Designing a minibinder for the molybdopterin synthase sulfur carrier subunit

The binder covers a surface of beta strands and adjoining loops on the molybdopterin synthase sulfur carrier subunit from Acidobacteriota. Leucine, phenylalanine and methionine offer nonpolar contacts there, alongside charged side chains and exposed backbone. The 93-residue minibinder meets this surface mainly with its second and third helices. All structures and binding effects described here are computed, and none has been measured.

Target sequence: MITILIAGYLTEFTGGRAEIKLNGSPATVEEALSRLWGEHIGLRDRVLTEQGEVRPHVNIFVNGETVSRNQVLKTSLDGDGEICIMPAVSGGCVSKVQSSSF

Starting binder: SLRELSRAAESALERLAAVFEREGLNPNHVEEGFVVFRPLVKFSAKGDRSAMAVVIGNIEEWLALNRLRYRGTAEVTAILDELSRTLEGLRPQ

A model of the two together, with the target as the first chain:
Amino acid sequence: MITILIAGYLTEFTGGRAEIKLNGSPATVEEALSRLWGEHIGLRDRVLTEQGEVRPHVNIFVNGETVSRNQVLKTSLDGDGEICIMPAVSGGCVSKVQSSSF
Amino acid sequence: SLRELSRAAESALERLAAVFEREGLNPNHVEEGFVVFRPLVKFSAKGDRSAMAVVIGNIEEWLALNRLRYRGTAEVTAILDELSRTLEGLRPQ
Repeated sequence: MITILIAGYLTEFTGGRAEIKLNGSPATVEEALSRLWGEHIGLRDRVLTEQGEVRPHVNIFVNGETVSRNQVLKTSLDGDGEICIMPAVSGGCVSKVQSSSF
Repeated sequence: SLRELSRAAESALERLAAVFEREGLNPNHVEEGFVVFRPLVKFSAKGDRSAMAVVIGNIEEWLALNRLRYRGTAEVTAILDELSRTLEGLRPQ
């Protein structure tokens, strides 16, 4: 079971879901994310460049550990795992918070 | 200790989830909390300062957003304050 963990503004592209469980057994991070893109239209463009590289402001953690940006997509998965996608947050920027009715 | 602070954060998030369920609040917002704290729970004592800063930044953004969203709900706000204090104990110098 591979679990995708989505942080920050990226949840706007997953219908507000921060935790997404993938069926099957993807062999690599890239394969897992390909399945994710198929379920959540528009998310790929926020995470990857047109060339298929991880954007400089996006961080991907595999089982809680960083992997170099150049190697993260090739990282092998052993059937179970967590892939966390976090955008870098601009320093001192909280002004885009929208007040919501409670 | 780091282990104590990580367990305190998990306990607070579990209590927050129980409040959200009881009060019928949006469960996505507490789910987001579990997600942004998740790397801290799994981090062994690492020297990866850049990764830690990204994680802390996302936690701070989540806290700020939900303090605003739930400013009228004292039980939620109290738990968010507790999480803020826990985060200060984990922040690198």

Each candidate is made from, and compared with, the parent sequence, meaning the best design so far. Replacements are always in the binder.

1. What follows from changing asparagine 28 to serine, lysine 42 to arginine and leucine 65 to histidine? Asn28 hydrogen-bonds to the backbone of target Gly16, Lys42 touches target Gly64 and pairs with Glu82, and Leu65 has no steady contact. The result is a predicted loss. Arg42 keeps the salt bridge, but Ser28 lets go, and binder Glu31 loses its bonds to target Arg17, Ala18 and Glu19. Loosening this edge may be the cause, though no single replacement can be blamed.

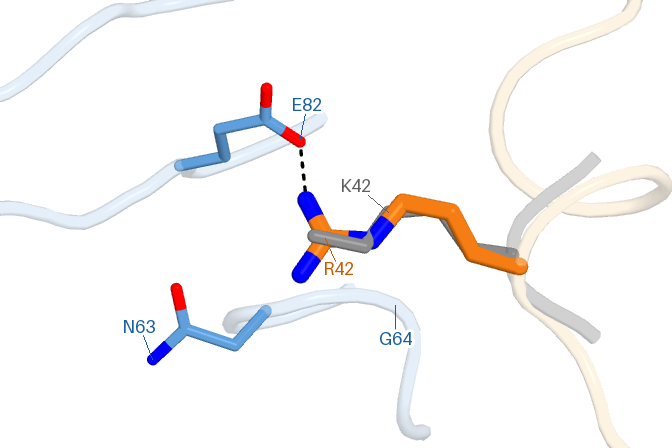
Lysine 42 (gray) to arginine (orange), with target Asn63, Gly64 and Glu82 in blue. Throughout, dashed lines are the polar contacts of just the one model drawn; the text goes by what most predictions agree on, which may be fewer bonds.

2. How does the binder fare with glutamate 31 to tyrosine, glutamate 32 to isoleucine and lysine 42 to proline? Glu31 forms a salt bridge with target Arg17 and hydrogen-bonds to the Ala18 and Glu19 backbone, Glu32 touches target Ala18, and Lys42 pairs with target Glu82. The candidate comes out far behind in the prediction, with no reliable binding arrangement. Two salt bridges become impossible, and proline may also distort helix 2.

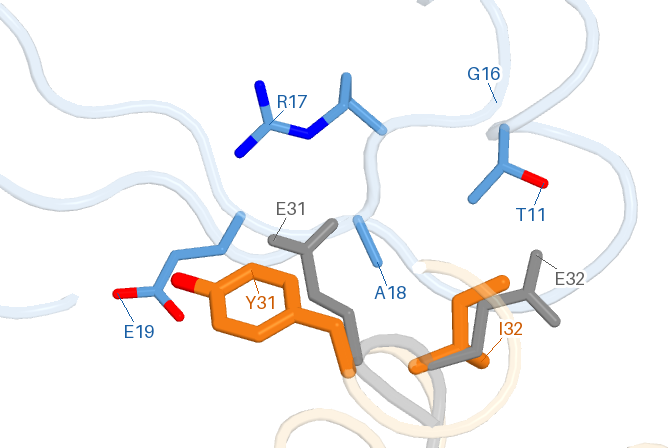
Glutamate 31 to tyrosine and glutamate 32 to isoleucine, overlaid on the parent's pose near target Arg17, Ala18 and Glu19.

3. Binder Asn58 rests on target Met86 and hydrogen-bonds to the Pro87 backbone, so what does asparagine 58 to glutamate do? It brings a large predicted loss, and the binder cannot be placed with confidence. Proline's backbone can only accept a hydrogen bond, so glutamate probably puts a negative charge where a donor is needed.

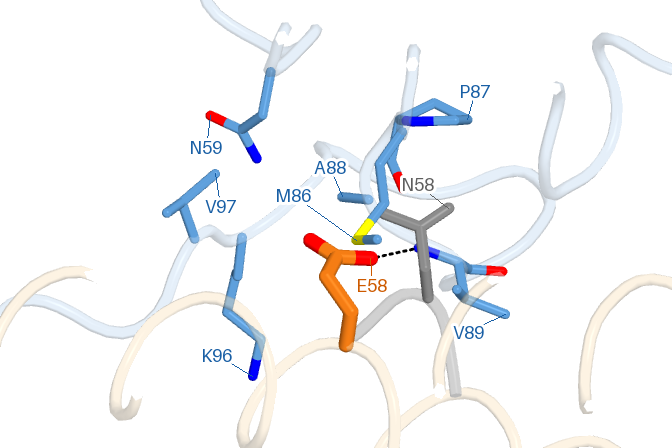
Asparagine 58 to glutamate, near target Met86, Pro87 and Val89.

4. What is the effect of glutamate 32 to arginine, which reverses a charge lying against target Ala18? The prediction is essentially unchanged. Arg32 touches target Thr11 and Ala18 and bonds to the Gly16 backbone, while binder Glu31 loses its bond to target Glu19. These effects may cancel, and the replacement is not kept.

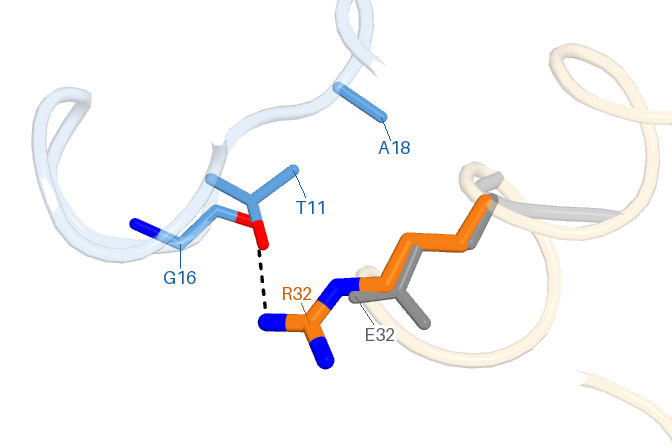
Glutamate 32 to arginine, with target Thr11, Gly16 and Ala18.

5. Where do lysine 46 to threonine, asparagine 58 to serine and leucine 65 to lysine leave the design? Lys46 pairs with target Glu65, Asn58 engages target Met86 and Pro87, and Leu65 has no steady partner. This candidate comes out behind in the prediction. Thr46 loses the salt bridge and Ser58 retains only the Met86 contact. Those losses seem to outweigh new contacts at target Gly8, which binder Lys65 grazes and binder Glu32 hydrogen-bonds.

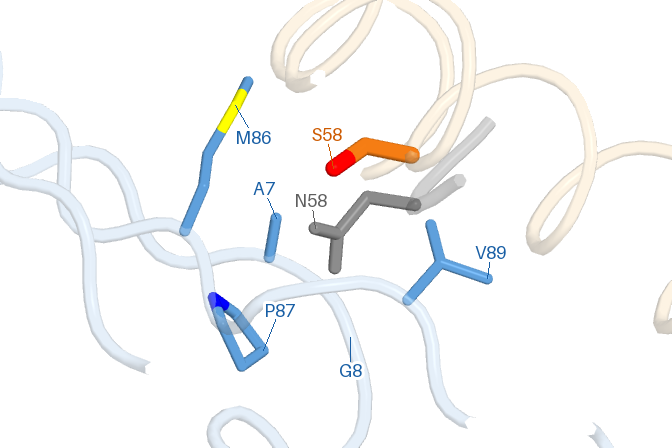
Asparagine 58 to serine, beside target Met86 and Pro87.

6. How does valine 54 to tyrosine turn out, at a position nestled against target Asn59 and Met86? The predicted loss is large. Tyr54 keeps target Asn59 but trades Met86 for Ala88, and added contacts from binder Glu32 and Lys46 do not compensate. The ring is probably too bulky for the space that valine fills.

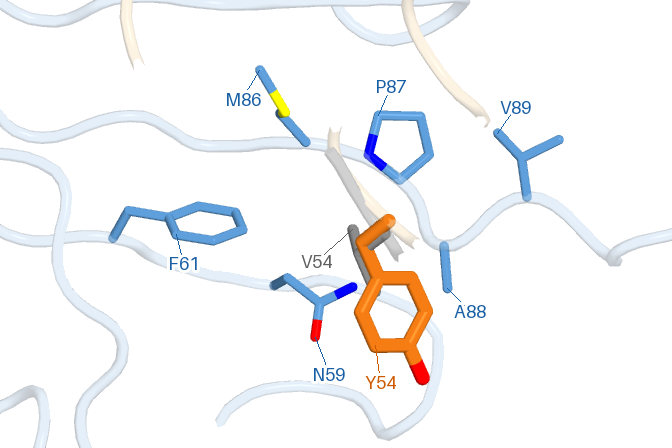
Valine 54 to tyrosine, among target Asn59, Phe61, Met86 and Ala88.

7. What comes of threonine 86 to isoleucine, at a helix 4 position with no steady target contact? It yields a predicted gain and joins the parent sequence. Ile86 makes no steady contact either, so the interface does not explain the result. Better packing within the binder is one possibility.

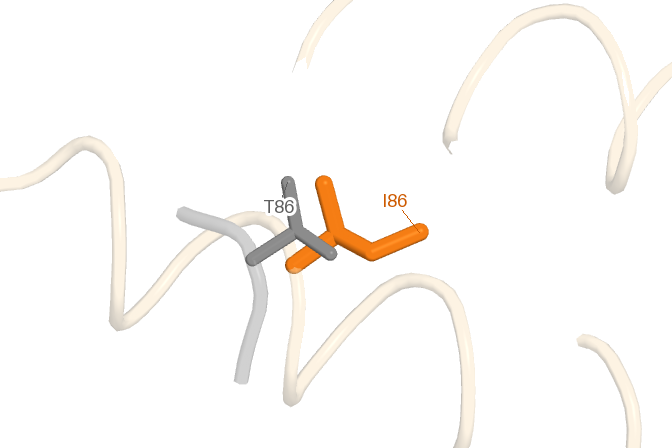
Threonine 86 to isoleucine, with no target residue near enough to draw.

8. What happens with glutamate 31 to aspartate, lysine 46 to arginine and aspartate 48 to valine? Glu31 holds target residues 17 to 19, Lys46 pairs with target Glu65, and Asp48, in a loop, hydrogen-bonds to target Thr66. Together they produce a large predicted loss. Asp31 only brushes target Ala18, and the other two lose steady contact. Preserving charge at 31 and 46 does not preserve their interactions here, perhaps because reach and shape also matter.

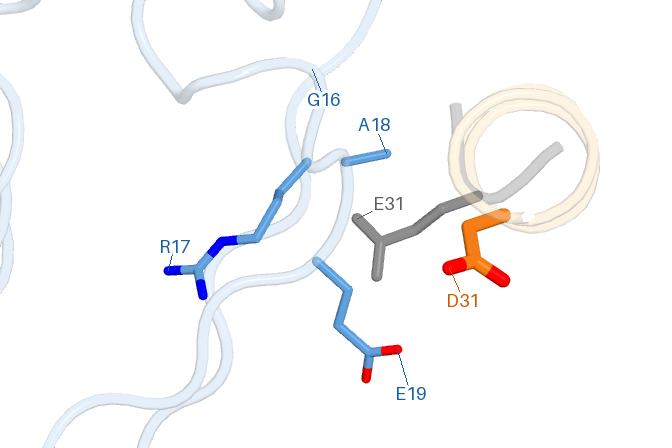
Glutamate 31 to aspartate, facing target Arg17, Ala18 and Glu19.

9. Binder Met52 sits in helix 3 without a steady target partner, so how does methionine 52 to glutamine fare? It comes out ahead in the prediction and is carried forward. Gln52 also lacks a partner, but binder Lys42 gains a bond to the backbone of target Asn63, and binder Val55 meets target Met86. The benefit may be indirect, through a small shift in how the helices sit.

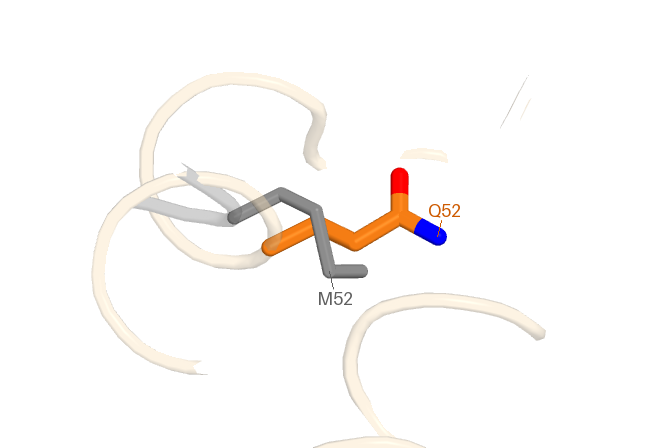
Methionine 52 to glutamine, with no target residue within drawing range.

10. What does glutamate 61 to valine do where helix 3 lies against target Val89? A predicted loss follows. Val61 touches the same residue, so the contacts offer no explanation. Valine's weaker tendency to form helices could contribute.

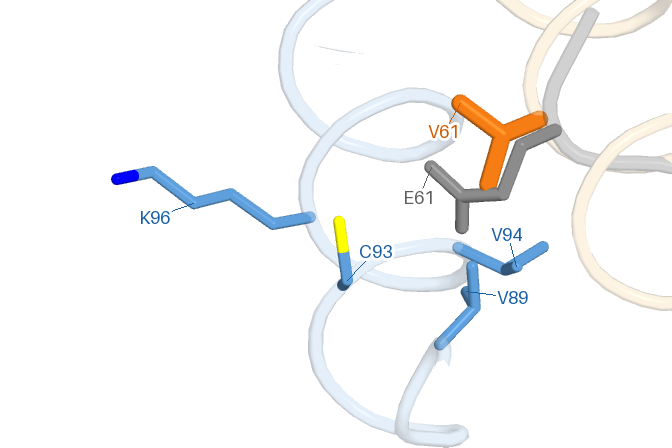
Glutamate 61 to valine, near target Val89, Val94 and Lys96.

11. How do proline 39 to glutamine, lysine 42 to arginine and valine 55 to alanine act together? Pro39 and Val55 both touch target Met86, while Lys42 meets target Asn63 and Gly64. The candidate shows a predicted gain, and all three enter the parent sequence. Gln39 lies against target Leu5, Cys84 and Met86 and hydrogen-bonds to Glu82. Arg42 keeps lysine's partners and pairs with target Glu82, as binder Arg38 loses that salt bridge; Ala55 only skims target Met86. Broader contact and a more regular helix without proline are plausible reasons, but the credit belongs to the group.

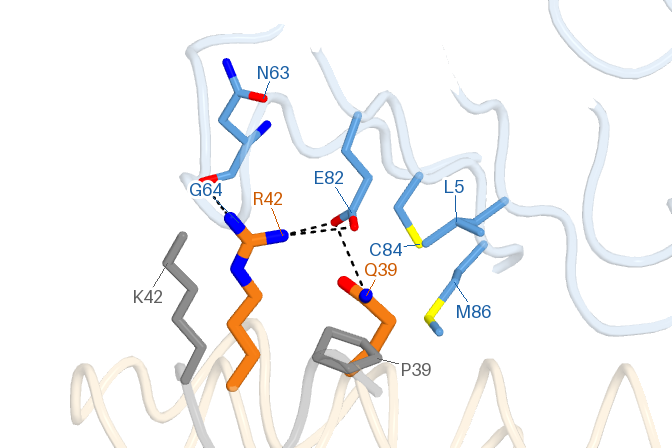
Lysine 42 to arginine and proline 39 to glutamine, with target Leu5, Asn63, Glu82 and Met86.

12. Binder Glu32 now bonds to the backbone of target Gly8 and touches Ala18, so what does glutamate 32 to serine bring? The prediction stays about level, and the parent sequence stands. Ser32 makes only faint contact with target Thr11 and Ala18, suggesting that glutamate's contacts here contribute little.

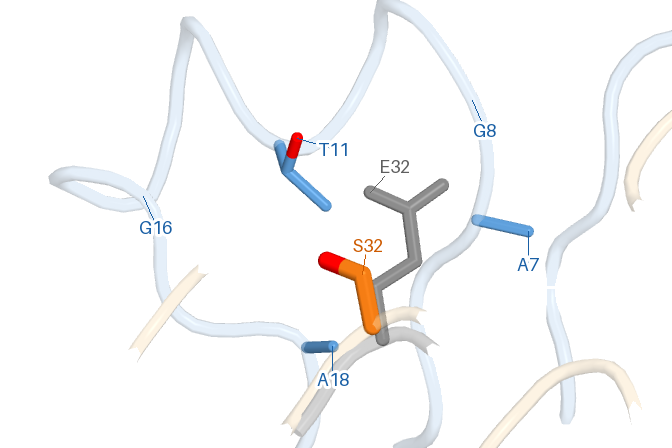
Glutamate 32 to serine, beside target Gly8, Thr11 and Ala18.

13. What results from valine 36 to phenylalanine, aspartate 48 to histidine and glycine 57 to valine? Val36 grazes target Ala7 and Met86, Asp48 bonds to target Thr66, and Gly57 just reaches target Val89. The design falls far behind in the prediction, and no dependable complex emerges. Larger side chains may crowd the interface or break the Thr66 bond, but their effects cannot be separated.

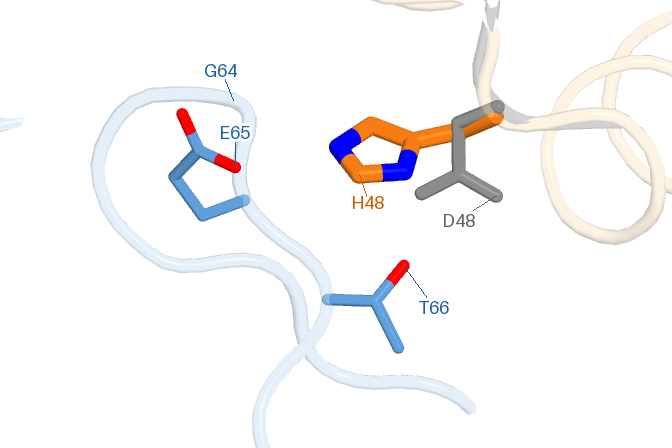
Aspartate 48 to histidine, overlaid on the parent's pose by target Gly64, Glu65 and Thr66.

14. How does a candidate with alanine 55 to valine, leucine 68 to alanine and arginine 85 to serine compare? Ala55 lightly touches target Met86, and the others have no steady contact. It roughly ties in the prediction and is not adopted. Binder Val55 and Asn58 gain contact with target Met86 while binder Val54 loses it, so the packing may simply be redistributed.

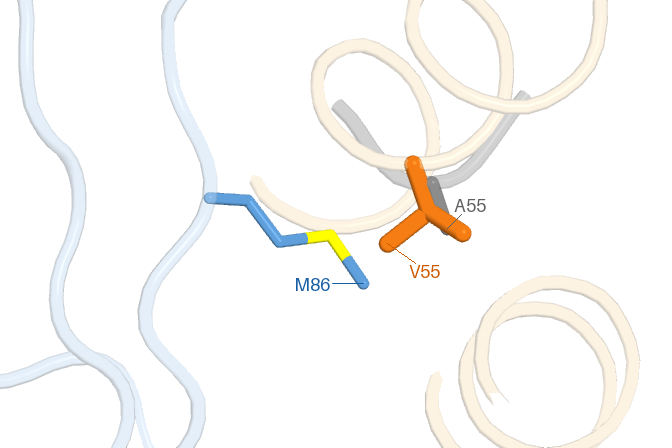
Alanine 55 to valine, next to target Met86.

15. Binder Val35 sits against target Leu5 and Ala18, so what follows from valine 35 to methionine? The outcome is a large predicted loss, with the binder's placement left uncertain. Both side chains are nonpolar, which suggests that this spot needs valine's short, branched shape.

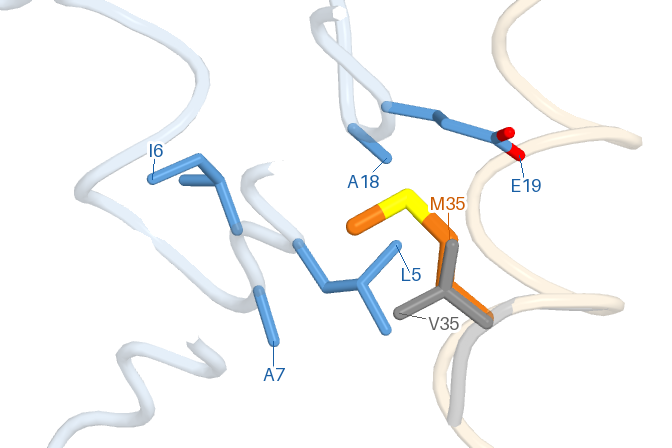
Valine 35 to methionine, overlaid on the parent's pose near target Leu5 and Ala18.

16. What is the combined effect of phenylalanine 43 to alanine, lysine 46 to leucine and valine 54 to leucine? Phe43 covers target Phe61 and Gly64, Lys46 touches target Gly64 and pairs with Glu65, and Val54 meets target Asn59, Phe61 and Met86. The candidate comes out far behind in the prediction, without a trustworthy docked structure. Removing an aromatic contact, losing a salt bridge and enlarging position 54 could each play a part.

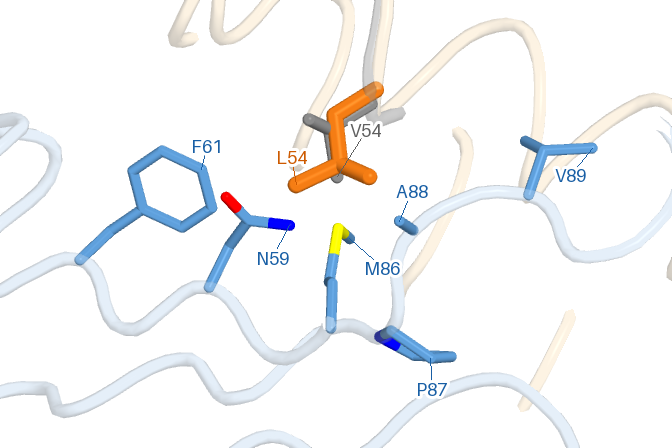
Valine 54 to leucine, overlaid on the parent's pose among target Asn59, Phe61 and Met86.

17. Where do valine 35 to leucine, phenylalanine 43 to tyrosine and lysine 46 to tyrosine lead? Val35 touches target Leu5 and Ala18, Phe43 lies on target Phe61 and Gly64, and Lys46 pairs with target Glu65. They give a large predicted loss, and no binding mode is confidently modelled. Added bulk at close contacts and the missing positive charge are possible causes.

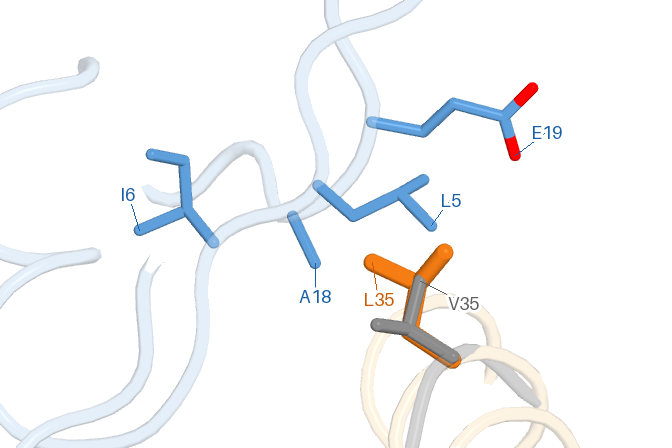
Valine 35 to leucine, overlaid on the parent's pose beside target Leu5 and Ala18.

The best design overall is candidate 11, a large predicted gain over the start. It carries proline 39 to glutamine, lysine 42 to arginine, methionine 52 to glutamine, valine 55 to alanine and threonine 86 to isoleucine.

Final binder: SLRELSRAAESALERLAAVFEREGLNPNHVEEGFVVFRQLVRFSAKGDRSAQAVAIGNIEEWLALNRLRYRGTAEVTAILDELSRILEGLRPQ

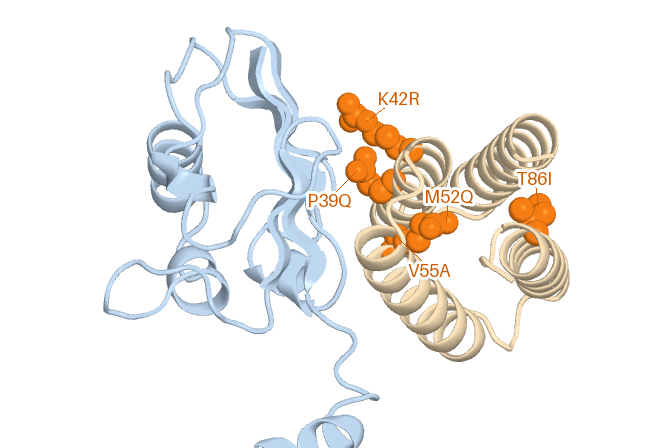
The final complex, with the target pale blue, the binder pale orange and side chains that differ from the start as orange spheres.

Against this target, the predictions favor closely fitted nonpolar side chains: binder Val35 on target Leu5 and Ala18, binder Phe43 and Ala51 on target Phe61, and binder Val54 on target Asn59, Phe61 and Met86. Around these they favor polar groups of suitable reach. Binder Glu31 serves target Arg17 and the neighboring backbone, Gln39 and Arg42 share target Glu82, Lys46 pairs with target Glu65, Asp48 bonds to target Thr66, and Asn58 donates a hydrogen bond to target Pro87. The evidence is most direct at binder positions 35, 54 and 58; the rest comes from grouped replacements or modelled contacts alone.

Binder position 32 tolerates arginine or serine, and 55 appears to accept alanine or valine. Ile86 and Gln52 are favored despite having no steady target contact. The predictions argue against larger side chains at 35 and 54, glutamate at 58, valine at 61, and combinations that strip away the polar contacts at the edges of the interface.